Substitutions in a minibinder against RacM

The starting design is a 67-residue minibinder modelled against the Rho-related protein RacM from Acrasis kona, with its fifth strand lying alongside a strand of the target. All structures and binding changes described here are computed from predicted interfaces rather than measured.

Target sequence: MSGTCSILVTGAKLSGKTSFIRTLADGKFPRGIVQSRFNFKGETYFGDRKREFQFIDTTASDEFFGSNQELLYNNDIIMMLFSIDKKEELMYIKNELMTQLKTKITNNPAFFIVATKSDETDRIPEEVISKTFADDGVKFFEISSRFNEGVQELFNEALAIKFGAPVRVVQQKNERASSKTCKQQ

Starting design: MRRRRLRVRVRDEEFEAYDDDDDDDDADRYTILTIGNDGWLRFKRYEDGDDPVVRLFPPGEDVTIEE

A model of the two together, with the target as the first chain:
């Protein structure tokens, strides 16, 4: 199915939502303090096909979207970000944000739980995170925007929700399992 | 002194772009090429309004850069 993969990025305050979006768009971590909302759209090759996407940033919205509630509808993916070293942010996602979103959203987006700042040494154990969301039907990802780690993998997984596996036109059959890591030439 | 102008060819597409300069200038008037340490190619431009449009190419593409 053609169309645009629409990705809403939300989550805890100061969890790095805008920094994540800018890192993906720019290929590098933003300089200084990032306080402005940052939306972007574009086109990527996903396999041999060009696929359209957009990112909707909610950093400028400190309330549960207030007058901008239309941003919640018609997204393919909703990413809920929290800092991997902040248990209060994890519990905010679980007990407040996810409940509010599931109450308000009438389509059926994929929900991603995204732990940011994965380079921090004092981090919530993976087992705790996994147990917290065990019954919620979500996918979990870890990223470091500062070191640009996991960001592209997260993006590719979001595209796969909308478009399925990447399509390779040059290859006919005999496909092997895909690898996550790619090398530049 | 000014931005380096680049001619870039990838996937049978050709772009006129400028490298990313840390100095504060009119970057949003040009298509800016960034090659991250993740190997992705990014062509970013602001068209209408404040939100940029980005063309992304995954790592491993045959890329020709001139100038």
């Amino acid at each position: 199915m053609s169309g645009t993969c629409s990705i809403l990025v939300t989550g805890a305050k100061l969890s790095g939502k805008t920094s994540f979006i800018r890192t993906l768009a720019d290929g590098k971590f933003p300089r200084g303090i990032v306080q402005s909302r940052f939306n972007f759209k574009g086109e990527t090759y996903f396999g041999d096909r060009k696929r359209e996407f957009q990112f909707i940033d909610t950093t400028a919205s400190d309330e549960f979207f207030g007058s901008n509630q239309e941003l919640l509808y018609n997204n393919d993916i909703i990413m809920m970000l929290f800092s991997i070293d902040k248990k209060e942010e994890l519990m905010y996602i679980k007990n407040e944000l996810m409940t509010q979103l599931k109450t308000k959203i009438t389509n059926n987006p994929a929900f991603f739980i995204v732990a940011t700042k994965s380079d921090e040494t004092d981090r919530i154990p993976e087992e705790v995170i996994s147990k917290t969301f065990a019954d919620d039907g979500v996918k979990f990802f870890e990223i470091s925007s500062r070191f640009n780690e996991g960001v592209q993998e997260l993006f590719n997984e979001a595209l796969a929700i909308k478009f399925g596996a990447p399509v390779r036109v040059v290859q006919q059959k005999n496909e092997r399992a895909s690898s996550k890591t790619c090398k530049q030439q | 002194m000014r931005r380096r102008r680049l001619r870039v060819r990838v996937r049978d597409e050709e772009f006129e772009a400028y490298d990313d300069d840390d100095d504060d200038d009119d970057a949003d008037r040009y298509t800016i090429l960034t090659i991250g340490n993740d190997g992705w190619l990014r062509f970013k431009r602001y068209e209408d309004g404040d939100d940029p449009v980005v063309r992304l190419f995954p790592p491993g593409e045959d890329v020709t850069i001139e100038e």

Binder P52, V54 and L56 form backbone hydrogen bonds with target K41, E43 and Y45, and rest against target phenylalanines. Binder R11, E13, F57 and P58 gather around target Y45, while binder R42 and K44 reach a helix end and loop at target L24 to G27. Every substitution below is in the binder.

In step 1, R11->L/V54->L/P59->L makes predicted binding far worse. The model cannot place this variant reliably. Binder R11 had formed a salt bridge with target D48, V54 had rested on target F40, and P59 had no regular partner. Lost charge or crowding beside the paired strands could be responsible. The starting design is kept.

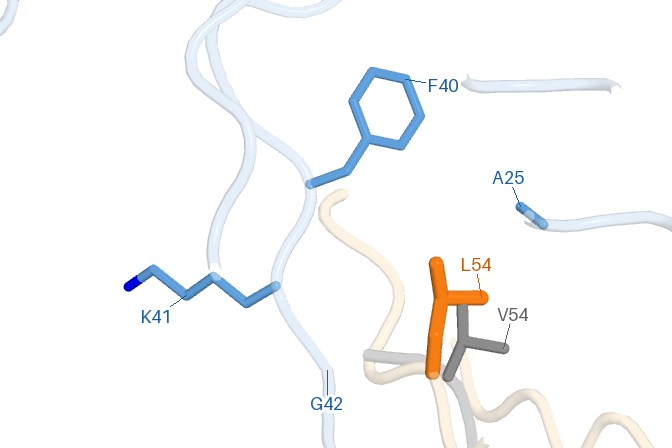
V54->L near target F40 and K41, with the old side chain gray, the new one orange and target residues blue. Dashes in these pictures mark polar contacts in a single prediction; the text follows the consensus of the predictions, so the two can differ.

Following V53->N/L56->M/D62->P in step 2, the binder is expected to bind more tightly. On the fifth strand, N53 still touches target K41, and M56 keeps leucine's contacts with target T44, F53 and F155. Loop residue P62 stays clear of the target. Elsewhere, binder N37 gains a hydrogen bond to target N148, and binder D38 loses its bond to target Q152. Flexible methionine may fit the aromatic patch better, although its effect is not isolated. This becomes the best design so far.

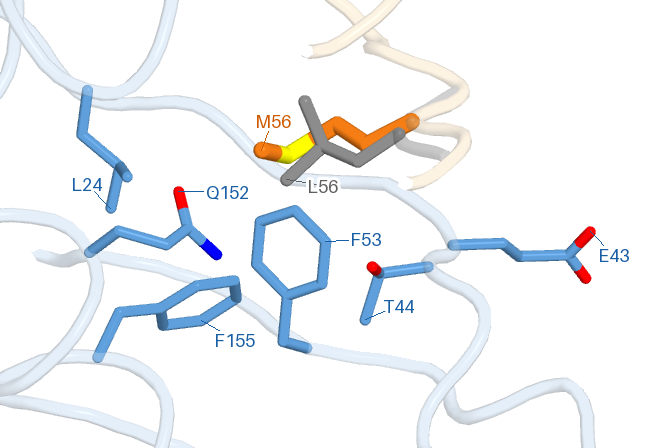
L56->M near target T44, F53 and F155.

As a result of R11->N/D22->E/P52->E in step 3, predicted affinity falls sharply, and no dependable complex emerges. Among these loop residues, R11 had touched target Y45, D22 had paired with target K28, and P52 had lain against target F38 and F40. Position 22 keeps its charge, whereas glutamate at 52 replaces a rigid nonpolar ring with a charge that probably suits those aromatics poorly.

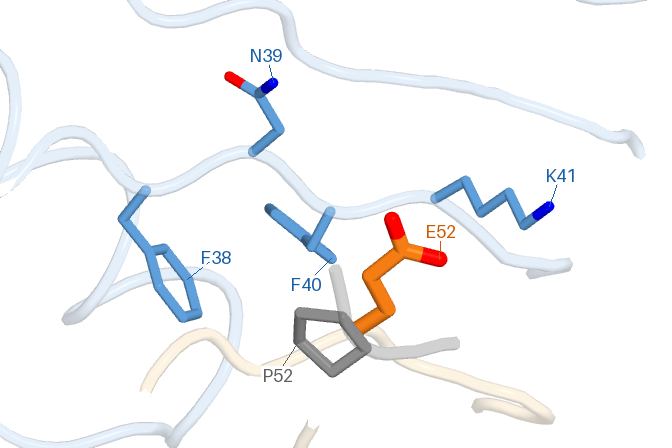
P52->E overlaid on the earlier design's pose, beside target F38 and F40.

In step 4, R11->V/G36->N/R42->I greatly weakens modelled binding and leaves the binder's placement uncertain. On the fourth strand, R42 had hydrogen-bonded to the backbone of target L24, which an isoleucine side chain cannot do. Asparagine also adds bulk where G36 grazed target G27, and valine shortens a side chain that reached target Y45, so the cause may be shared.

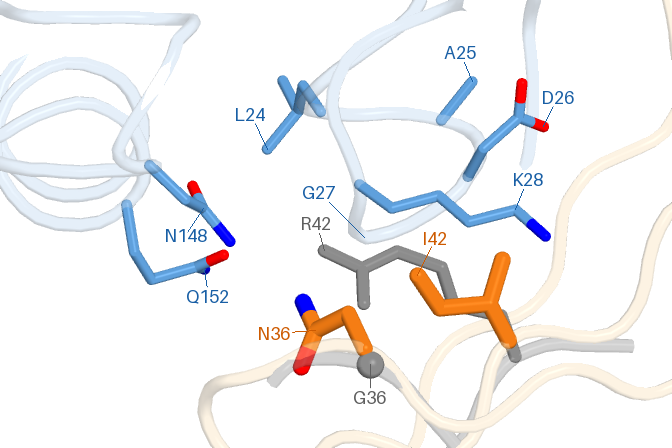
R42->I/G36->N overlaid on the earlier design's pose, near target L24 to K28.

With D20->G/N37->L/F57->Y in step 5, predicted binding gets worse. Glycine removes a loop salt bridge to target K28, and L37 loses asparagine's hydrogen bonds to target N148 and the G27 backbone. Binder Y57 still meets target Y45, but M56 loses contact with target F155. The missing polar contacts plausibly contribute to the decline.

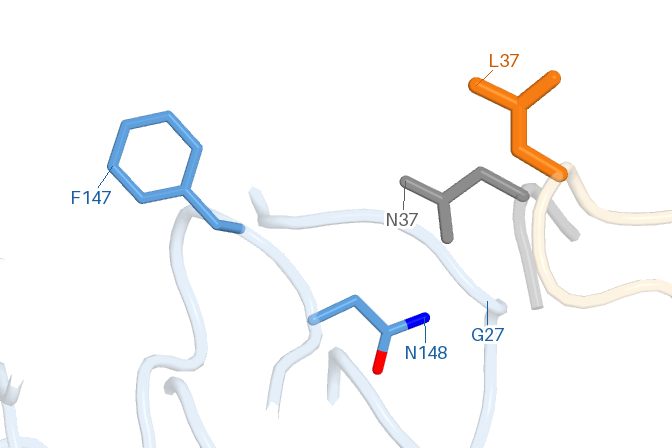
N37->L near target G27, F147 and N148.

Following E13->K/E47->S/F57->M in step 6, the binder is expected to bind far less tightly, and its position is unresolved. On the second strand, E13 had hydrogen-bonded to target Y45 and paired with target K50, which lysine would probably repel. Methionine also removes an aromatic neighbor of target Y45, while binder E47 had no consistent contact.

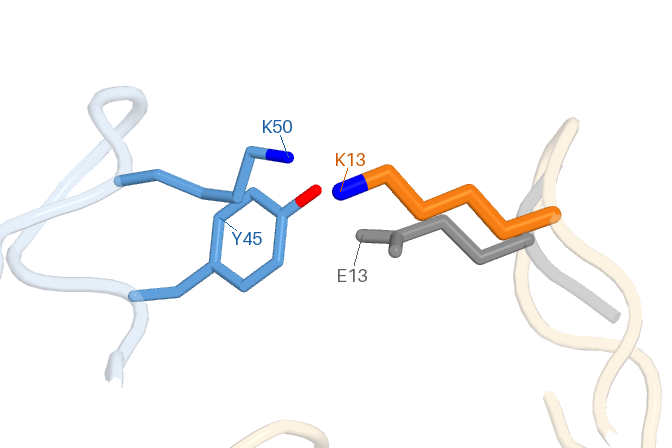
E13->K overlaid on the earlier design's pose, beside target Y45 and K50.

As a result of D51->R/V54->I/R55->F in step 7, computed affinity decreases. The new side chains touch more of the target: R51 adds target F40 and K41, I54 adds target A25, and F55 adds target Y45 and K50. However, the salt bridge from binder R55 to target E43 disappears, and the extra packing may not compensate.

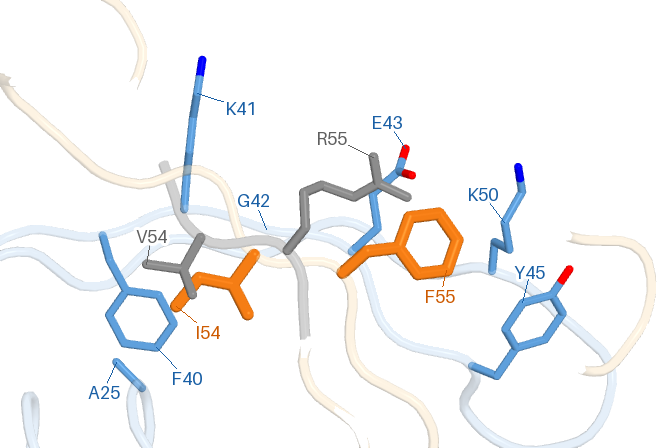
V54->I/R55->F near target A25, F40, E43, Y45 and K50.

In step 8, L33->F/K44->I/D50->E improves predicted binding. Binder positions 33 and 50, in the third strand and a loop, make no lasting target contact before or after. On the fourth strand, I44 gives up lysine's salt bridge to target D26 and only brushes target A25 and D26. Hydrogen bonds to target Y45 and N148 are also lost, so the contacts do not explain the gain. These substitutions join those of step 2 in the best design so far.

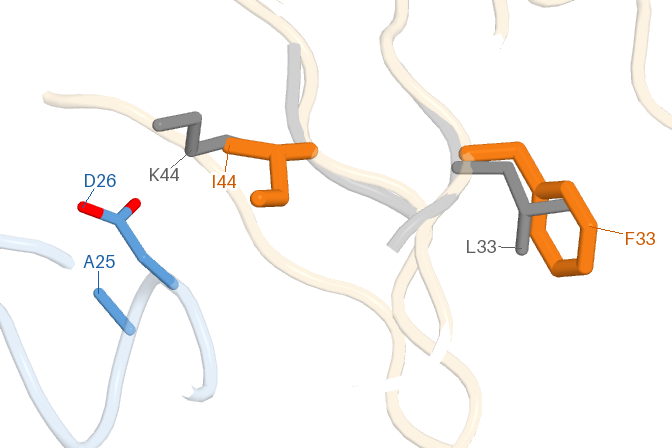
K44->I/L33->F with target A25 and D26.

With R11->E/G36->W/N37->Q in step 9, modelled binding gets much worse. Binder W36 lies against target G27 and K28 and hydrogen-bonds to the G27 backbone, but Q37 loses the backbone bond that N37 made there. Binder E11 now only skims target Y45. These losses may outweigh whatever the tryptophan adds.

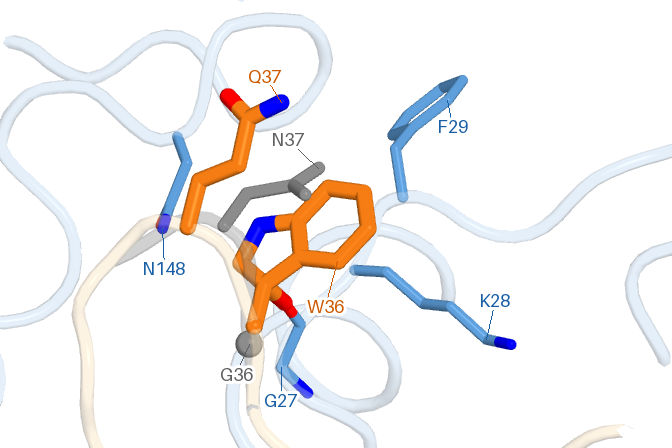
G36->W/N37->Q near target G27, K28 and N148.

Following R42->K/D51->Y/N53->D in step 10, the binder is predicted to bind less tightly. Binder R42 had hydrogen-bonded to the backbone of target L24 and A25. Lysine keeps only the L24 bond, and binder N37 loses its bond to target G27. Binder Y51 gains a hydrogen bond to target N39, and D53 stays against target K41. Positive charge alone may not replace arginine's branched hydrogen-bonding group at this helix end.

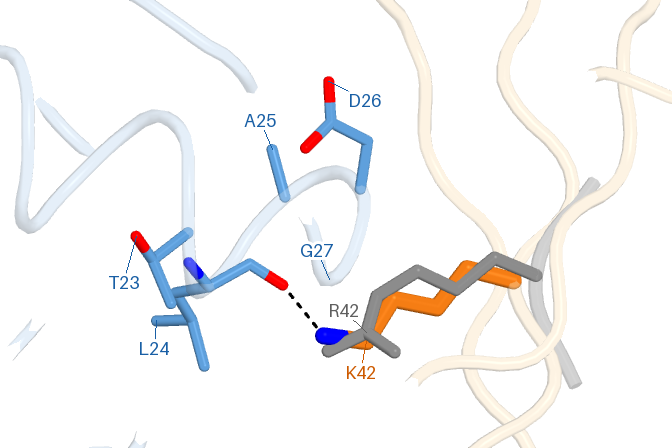
R42->K near target L24 to G27.

As a result of D21->E/R42->V/D51->E in step 12's neighborhood of the interface, and of changes along the paired strand, different contacts come into play; the strand comes first. With N53->I/V54->I/R55->F in step 11, computed affinity drops steeply. Binder I53 makes only glancing contact with target K41 and G42, I54 keeps valine's partners, and F55 forfeits the salt bridge to target E43. Hydrogen bonds to target Y45 return without rescuing the design. As in step 7, the lost salt bridge is a plausible cause, but it cannot be separated from the added bulk at position 54.

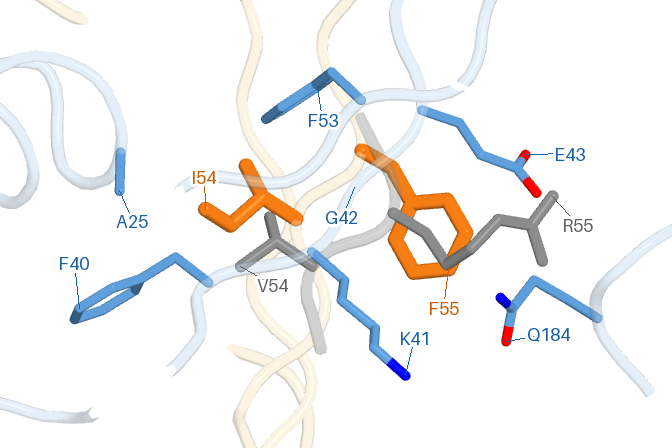
V54->I/R55->F near target A25, F40, K41 and E43.

In step 12, D21->E/R42->V/D51->E greatly weakens predicted binding. Binder V42 loses the hydrogen bonds to the target helix, and the binder shifts. Its E21 pairs with target R31 and E51 stays on target N39, but E13 parts from target K50 and P52 from target F38. This suggests that R42 helps set the binder's orientation.

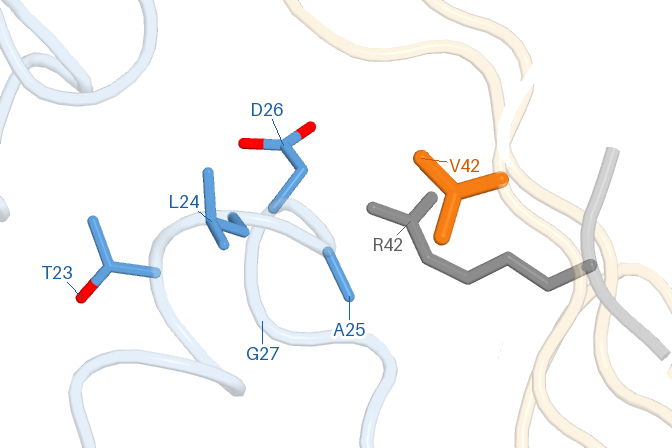
R42->V near target T23 to G27.

With R42->W/D51->E/N53->Q in step 13, modelled binding gets far worse. Binder W42 rests on target L24 and F29 without arginine's hydrogen bonds, E51 bonds to target N39, and Q53 scarcely reaches target K41. The binder shifts again, losing its backbone bond to target G27 and the contact between P52 and target F38. Bulk appears to be a poor replacement for polar anchoring.

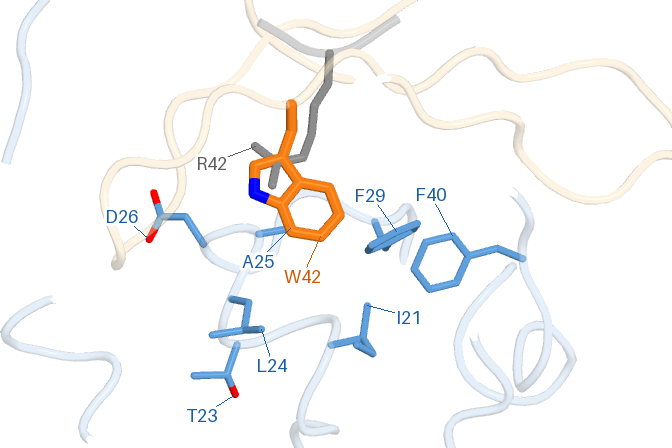
R42->W near target L24, A25 and F29.

Following R42->A/D51->E/R55->Q in step 14, the binder is expected to bind much less tightly, with no reliable bound arrangement. Position 51, previously against target N39, keeps its charge. Alanine removes the side chain that bonded to the target helix, and glutamine removes the charge that paired with target E43, so losing the arginines is the likelier explanation.

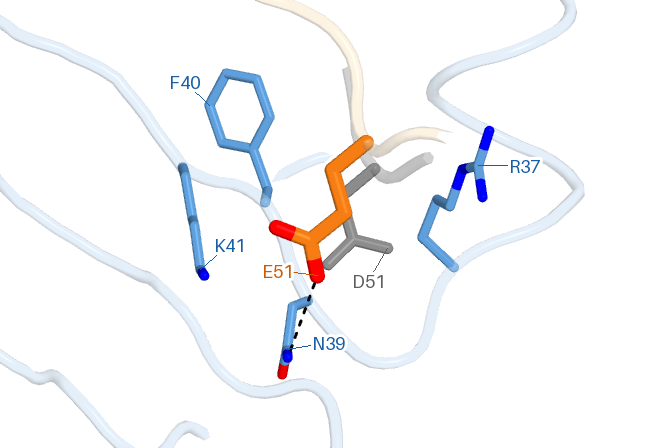
D51->E near target R37, N39, F40 and K41.

As a result of D38->E/P52->R/P58->L in step 15, predicted affinity decreases greatly, and the model cannot settle on a placement. Binder D38 had only grazed the target, whereas the prolines flanking the fifth strand had rested on target F38, F40 and Y45. Replacing them may cost both packing and backbone rigidity.

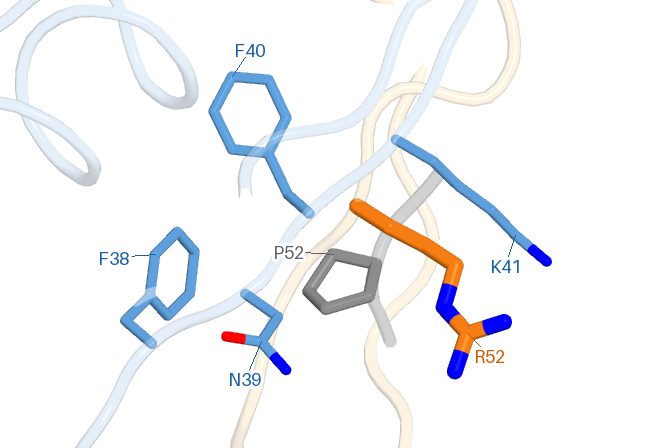
P52->R overlaid on the earlier design's pose, beside target F38 to K41.

The best design overall comes from step 8. It carries L33->F/K44->I/D50->E/V53->N/L56->M/D62->P, has a confidently modelled interface, and is predicted to bind far better than the start.

Final design: MRRRRLRVRVRDEEFEAYDDDDDDDDADRYTIFTIGNDGWLRFIRYEDGEDPNVRMFPPGEPVTIEE

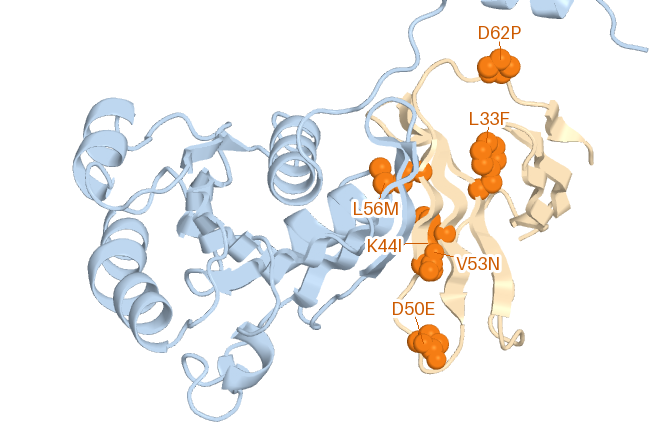
The final complex, with the target pale blue, the binder pale orange and side chains that differ from the start as orange spheres.

Because substitutions always come in groups, preferences at single positions remain inferences. The predictions favor a binder strand paired with the backbone of target K41 and E43, presenting nonpolar side chains to the target's aromatics: P52 to target F38 and F40, a compact V54 to target F40, M56 to target F53 and F155, and F57 and P58 to target Y45. Around this strand, they favor binder R42 and N37 bonding to the target backbone at the helix end, R55 and E13 pairing with target E43 and K50, and R11 lying against target Y45. The salt bridge from binder position 44 appears dispensable. The predictions disfavor replacing R11 or R42, putting a charge at position 52, or trading the charges at positions 13 and 55 for other chemistry, even when it adds packing.